Target, a DUF2524 domain-containing protein: MGGQLLVELNDLRIAEKELTQLLARLQADEQEARALYSRLNDWKGQSADHTRQQIEEFFAGLSRRIQSIEQQKKSLLQYIEFMIQTDQER

Starting minibinder, 65 residues: SLADFFSEETRREVLSLAKLAEKIAENAAKIMDDDPDNNETIAELVKVLRRAARNRKDIVEALSQ

Structure prediction before any mutation:
């Protein structure tokens, strides 16, 4: 593997690890928020109804967006592995 | 760079979710004392949502590098 390519691949691996840690924190935040939301009892009123609708929108958007980022991250990991394997076969 | 593997649409949508989480936390904080049975749980949810918003901003920054 050329020196510049190796440095670029190592930088991508570091960035991918950081992204993975950030995504894990997002999922933990979501799980904690969902648990707290499920413990709310008879949270009523026009202002509460509006806020609850916003929370539902947040959860729906979050699940879809995490899946999209995970797919893009999987493509990045496959690229990194392919480039490493190609270099090792040289 | 990560920017080459992640779309601008993805970054904007994650940032939009961060802004939504901040707005929810703001709204919930204003009304949590109106419901004394739930106000402690709502206060905890506000803290988690504010943390979630910060974490999403960190992800947007990471995706731009």
């Amino acid at each position: 593997m050329g020196g510049q390519l190796l440095v670029e691949l190592n930088d991508l691996r570091i960035a991918e690890k950081e992204l993975t840690q950030l995504l894990a924190r997002l999922q933990a935040d979501e799980q904690e928020a969902r648990a707290l939301y499920s413990r709310l009892n008879d949270w009523k009123g026009q202002s509460a109804d509006h806020t609850r609708q916003q929370i539902e929108e947040f959860f729906a958007g979050l699940s879809r967006r995490i899946q999209s980022i995970e797919q893009q991250k999987k493509s990045l990991l496959q690229y990194i592995e392919f480039m490493i394997q190609t270099d090792q076969e040289r | 760079s990560l920017a080459d593997f992640f779309s601008e649409e993805t970054r904007r949508e994650v940032l939009s979710l961060a802004k939504l989480a901040e707005k929810i936390a703001e709204n919930a904080a204003k009304i949590m004392d109106d419901d004394p049975d739930n106000n402690e749980t709502i206060a905890e949810l506000v803290k988690v949502l504010r943390r979630a918003a910060r974490n999403r901003k960190d992800i947007v920054e990471a995706l731009s590098q």

The site was a long, mostly helical surface. The binder's first helix followed the target from Q72 past F58 to W43, and its second ran back from target L40 past D29 to L19. The binder's N-terminal loop lay against target L76 and Y79.

All structures and binding outcomes here were computed, and none was measured in an experiment. Each mutant was made from, and compared with, the best design so far, called the reference.

T10L, early in the first helix, gave a predicted loss. The threonine had touched target I69 and hydrogen-bonded to Q72. Leucine kept I69 and reached target L22, but had no hydroxyl for the hydrogen bond. The added hydrophobic contact apparently did not pay for that and for contacts lost elsewhere.

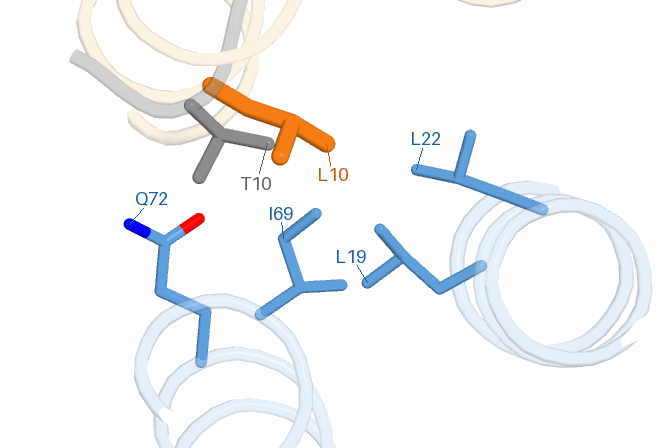
T10L with target L19, L22, I69 and Q72 in blue, the old side chain in gray and the new in orange, with the old binder overlaid on the new pose. Only one of the repeated predictions is pictured each time, with dashes for its possible hydrogen bonds; the text goes by what most predictions agree on, which may be fewer bonds.

V14L, one turn further along, also came out as a predicted loss. Valine had only grazed target I69, whereas leucine reached target L26. Meanwhile binder F6, T10 and L20 lost their contacts with target K73, I69 and Q54, respectively, suggesting that the longer side chain nudged its helix out of place.

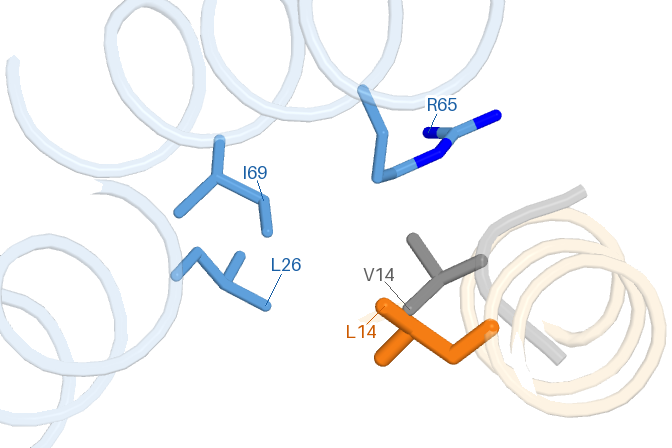
V14L among target L26, R65 and I69.

With L45W, in the second helix, the predicted loss was large. Leucine had rested against target A33 and L36. The mutant could not be placed reliably on the target, so there were no new contacts to read, but the indole was plausibly too bulky for this space.

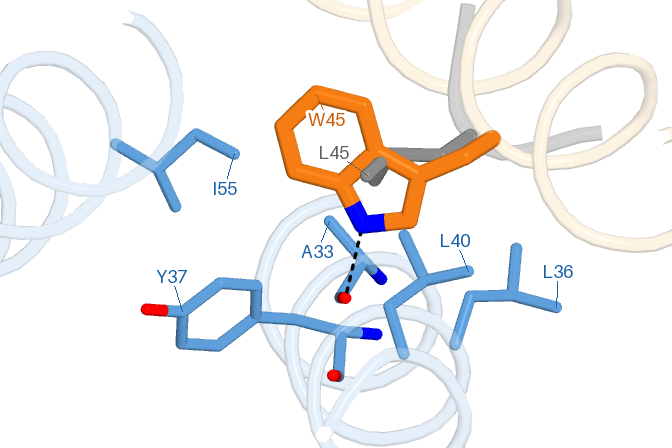
L45W with target A33, L36, Y37, L40 and I55.

I24F, in the first helix, brought a large predicted loss. Isoleucine had fitted among target Q54, I55 and F58. The ring kept I55 but exchanged the others for target T51, and contacts slipped further along the binder. Both side chains are hydrophobic, so size and shape were the likely problem.

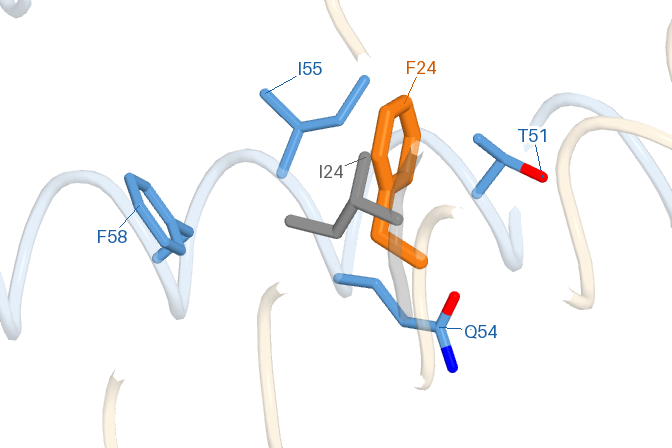
I24F facing target T51, Q54, I55 and F58.

In the loop between the helices, N38W produced a large predicted loss. Asparagine had touched target L40 and hydrogen-bonded to the backbone of N41. Tryptophan spread over target L40, D42 and W43, but the hydrogen bond vanished and binder D35 left W43. The big ring may have disrupted the way the two loops met.

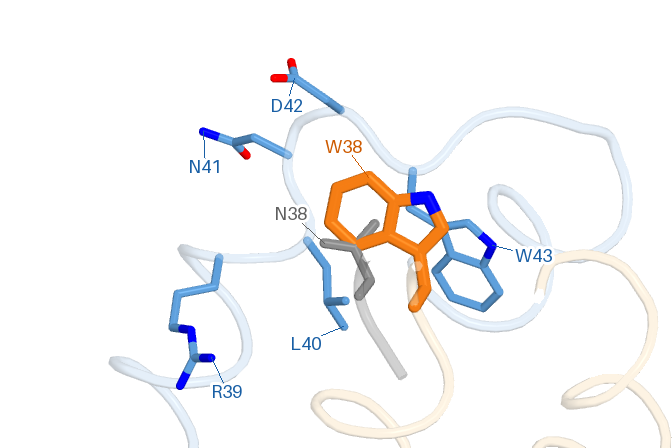
N38W beside target R39, L40, N41, D42 and W43.

N27S, late in the first helix, left predicted binding about level. The shorter serine gave up asparagine's hydrogen bond to target Q54 and only brushed T51 and Q54. Either that bond was worth little, or a new one between binder T10 and target S68 offset it. The change was not kept.

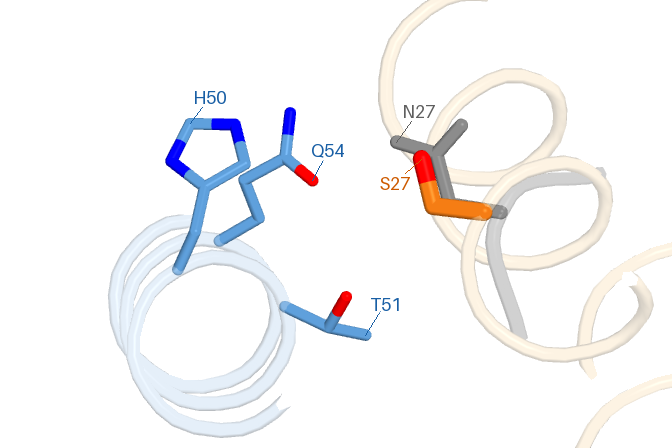
N27S near target H50, T51 and Q54.

E44K, a charge reversal in the second helix, was neutral in the prediction, and the starting design remained the reference. Glutamate had formed a salt bridge with target R39, and lysine put a like charge there instead. Both leaned on target L36, so that contact may have mattered more than a charge pair that water could screen.

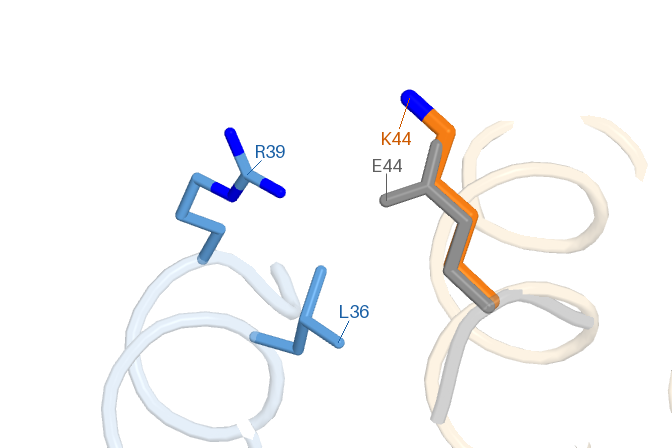
E44K next to target L36 and R39.

A62L, near the end of the second helix, gave a predicted gain and became the reference. Alanine had scarcely reached target L22, while leucine settled against target A15, E18 and L19. It probably covered nonpolar surface that a methyl group had left open. Elsewhere, binder F6 picked up target L76, and binder T10 hydrogen-bonded to target S68.

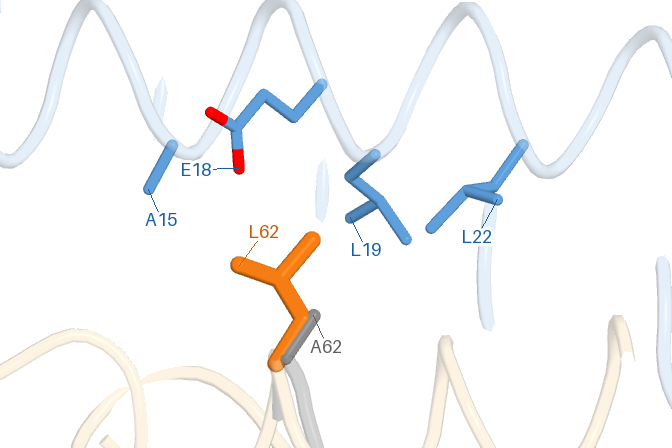
A62L with target A15, E18, L19 and L22.

I24L, made on this new reference, led to a predicted loss. Leucine met the same target residues as isoleucine, Q54, I55 and F58, so its own contacts did not explain the result, although nearby binder L20 lost target E57. Taken with I24F, the outcome suggested a preference for isoleucine's particular shape, branched close to the backbone.

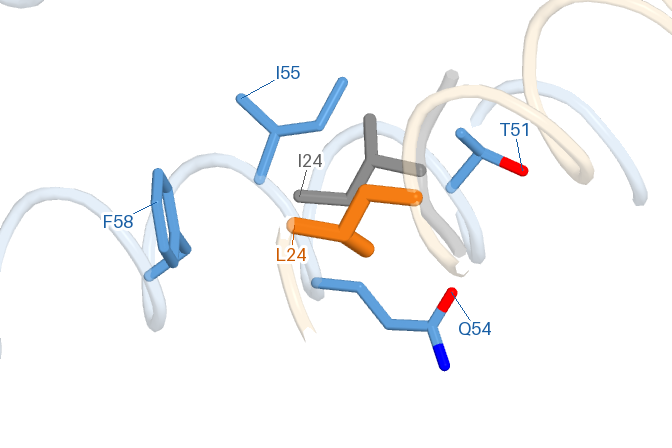
I24L facing target T51, Q54, I55 and F58.

R56I, in the second helix, yielded a predicted gain and joined A62L in the reference. Arginine and isoleucine both lay against target L26 and F58. The likely difference was chemical: holding a charged side chain against hydrophobic neighbors can cost it favorable contact with water, while isoleucine pays no such price. Nearby, binder I59 gained contact with target L23.

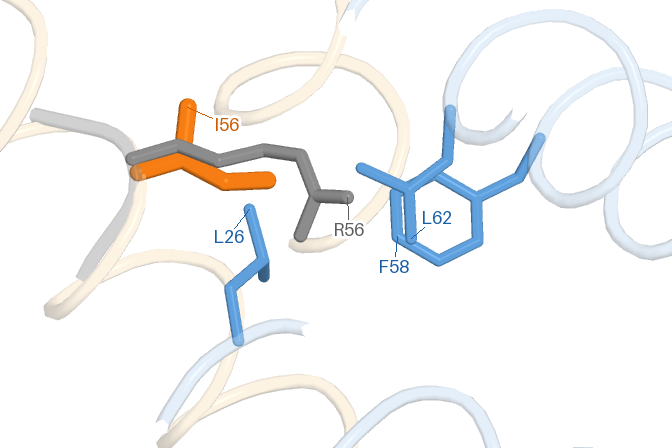
R56I against target L26, F58 and L62.

One turn along, I59V made little difference to predicted binding and was set aside. Isoleucine had spanned target L22, L23 and L26, and valine, a carbon smaller, retained only L22. Binder L62 now touched target L22 too, which may have compensated.

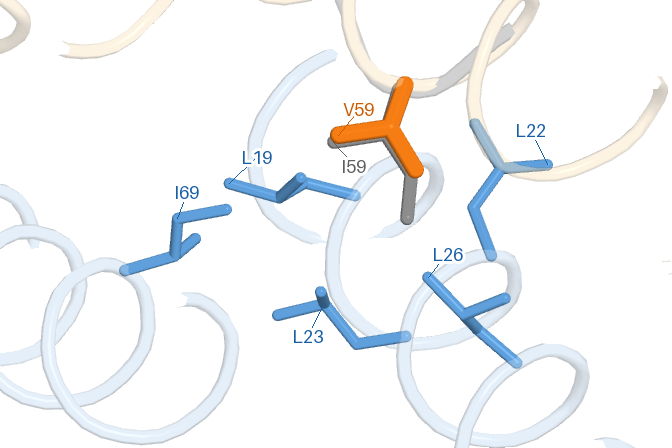
I59V among target L19, L22, L23, L26 and I69.

Back in the connecting loop, N38D brought neither a predicted gain nor a loss, and asparagine stayed. Aspartate held on to target L40 but lacked the hydrogen bond to the N41 backbone. Because that bond proved dispensable here, the large loss with tryptophan more likely came from bulk.

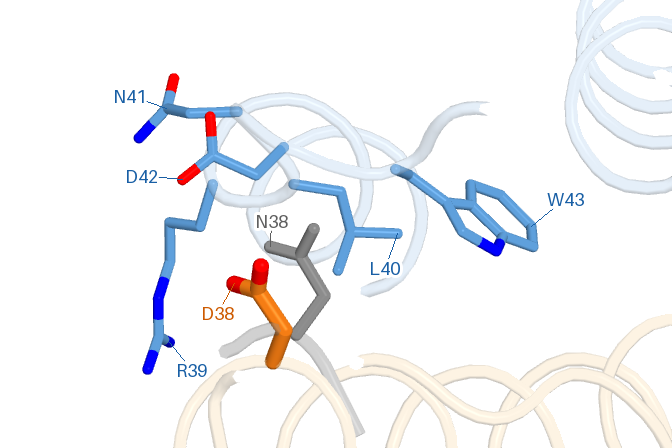
N38D beside target R39, L40, N41, D42 and W43.

For N27D, the prediction roughly matched the reference, which was retained. Like serine, aspartate lost the hydrogen bond to target Q54 and only skimmed T51 and Q54. This time no new bond appeared elsewhere, strengthening the inference that this first-helix position contributed little.

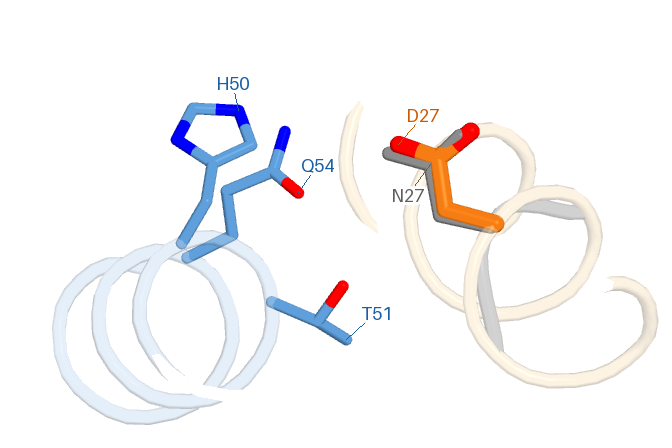
N27D near target H50, T51 and Q54.

I42L, early in the second helix, was predicted to be neutral and was not carried forward. Either isomer covered target L40 and W43, though binder D35 lost touch with W43 in the mutant. Unlike binder position 24, this spot seemed indifferent to where the side chain branched.

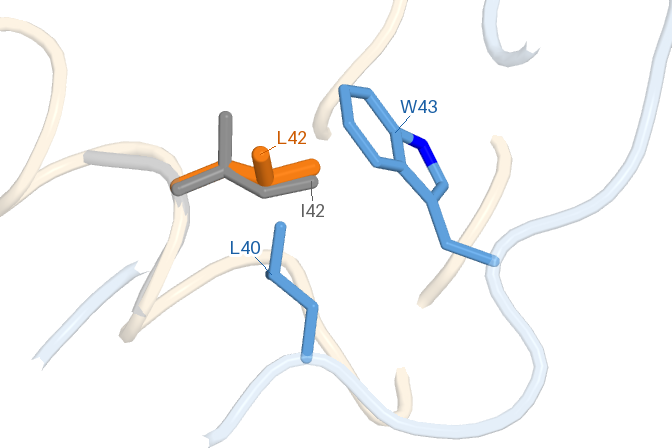
I42L against target L40 and W43.

I56M left predicted binding essentially unchanged, so isoleucine was kept. The flexible methionine met the same target pair, L26 and F58. That two differently shaped nonpolar residues did about equally well supported the idea that the gain at this position came from replacing a charge with a hydrophobic group.

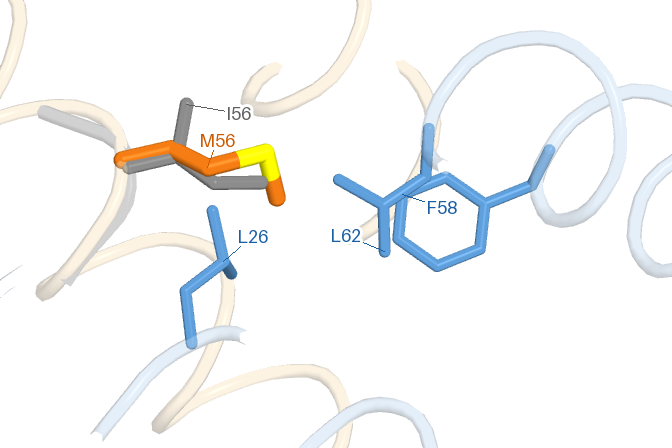
I56M against target L26, F58 and L62.

L20S, midway along the first helix, had no clear predicted effect and was not adopted. Leucine had lain across target Q54, E57 and F58, whereas serine hardly reached F58. The local contacts did not explain this tolerance, though binder F5 and L62 made new, possibly offsetting contacts with target L12 and L22, respectively.

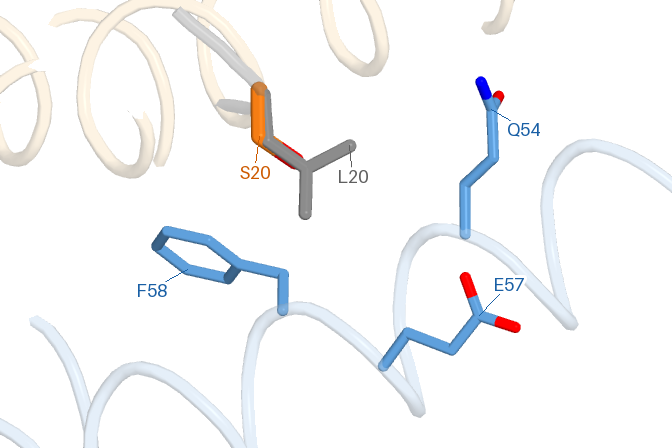
L20S with target Q54, E57 and F58.

In the N-terminal loop, F5Y was about even with the reference in predicted binding and did not replace it. Tyrosine preserved the ring's contacts with target L76 and Y79 and added L12. Its binder neighbors L2, F6 and S7 lost their holds on target L76, K73 and Q72, respectively, so the loop seemed to have traded some contacts for others.

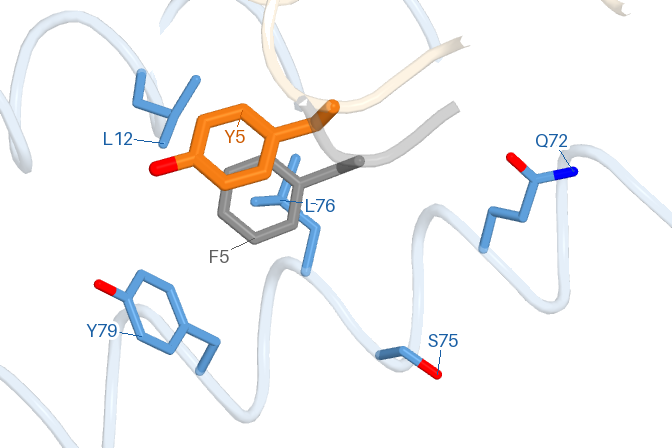
F5Y among target L12, Q72, S75, L76 and Y79.

E13Q, in the first helix, left the prediction much as it was, and glutamate remained. Glutamine still lay along target R65 and replaced the salt bridge with a hydrogen bond. A neutral polar partner apparently served that arginine about as well as a charged one.

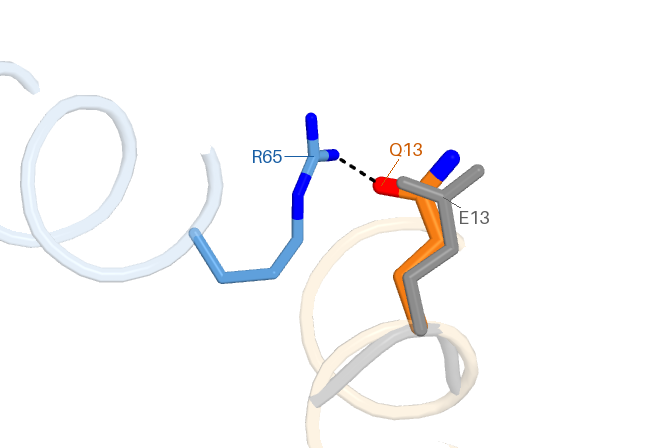
E13Q next to target R65.

The best design carried A62L and R56I, which together gave a large predicted gain over the start and a confidently modelled interface: SLADFFSEETRREVLSLAKLAEKIAENAAKIMDDDPDNNETIAELVKVLRRAARNIKDIVELLSQ

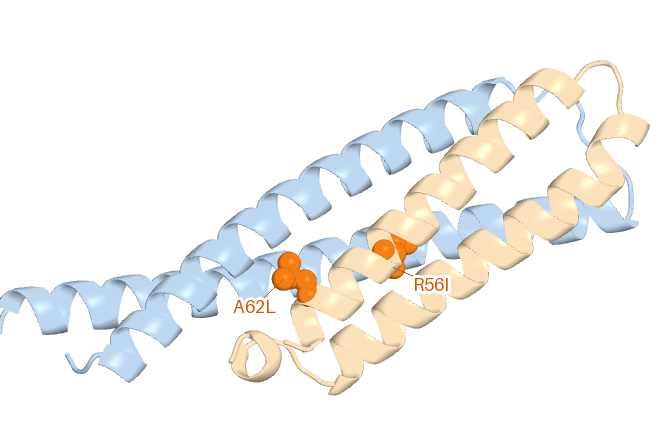
The final complex, with the target in pale blue, the binder in pale orange and the side chains from R56I and A62L as orange spheres.

Against this target, the predictions favored medium-sized hydrophobic side chains toward the end of the binder's second helix: leucine at 62 against target A15, E18 and L19, and isoleucine or methionine at 56 against target L26 and F58. They also favored keeping binder I24 against target Q54, I55 and F58, binder L45 against target A33 and L36, a compact valine at 14, and threonine at 10 with its hydrogen bond to target Q72. Binder position 38 accepted either small polar residue, asparagine or aspartate.

The changes tried at binder positions 5, 13, 20, 27, 42, 44 and 59 were tolerated, even when they removed a salt bridge or hydrogen bond. The predictions argued against leucine at binder positions 10, 14 and 24, and most strongly against large aromatic rings at 24, 38 and 45, where the existing side chains already seemed to fit.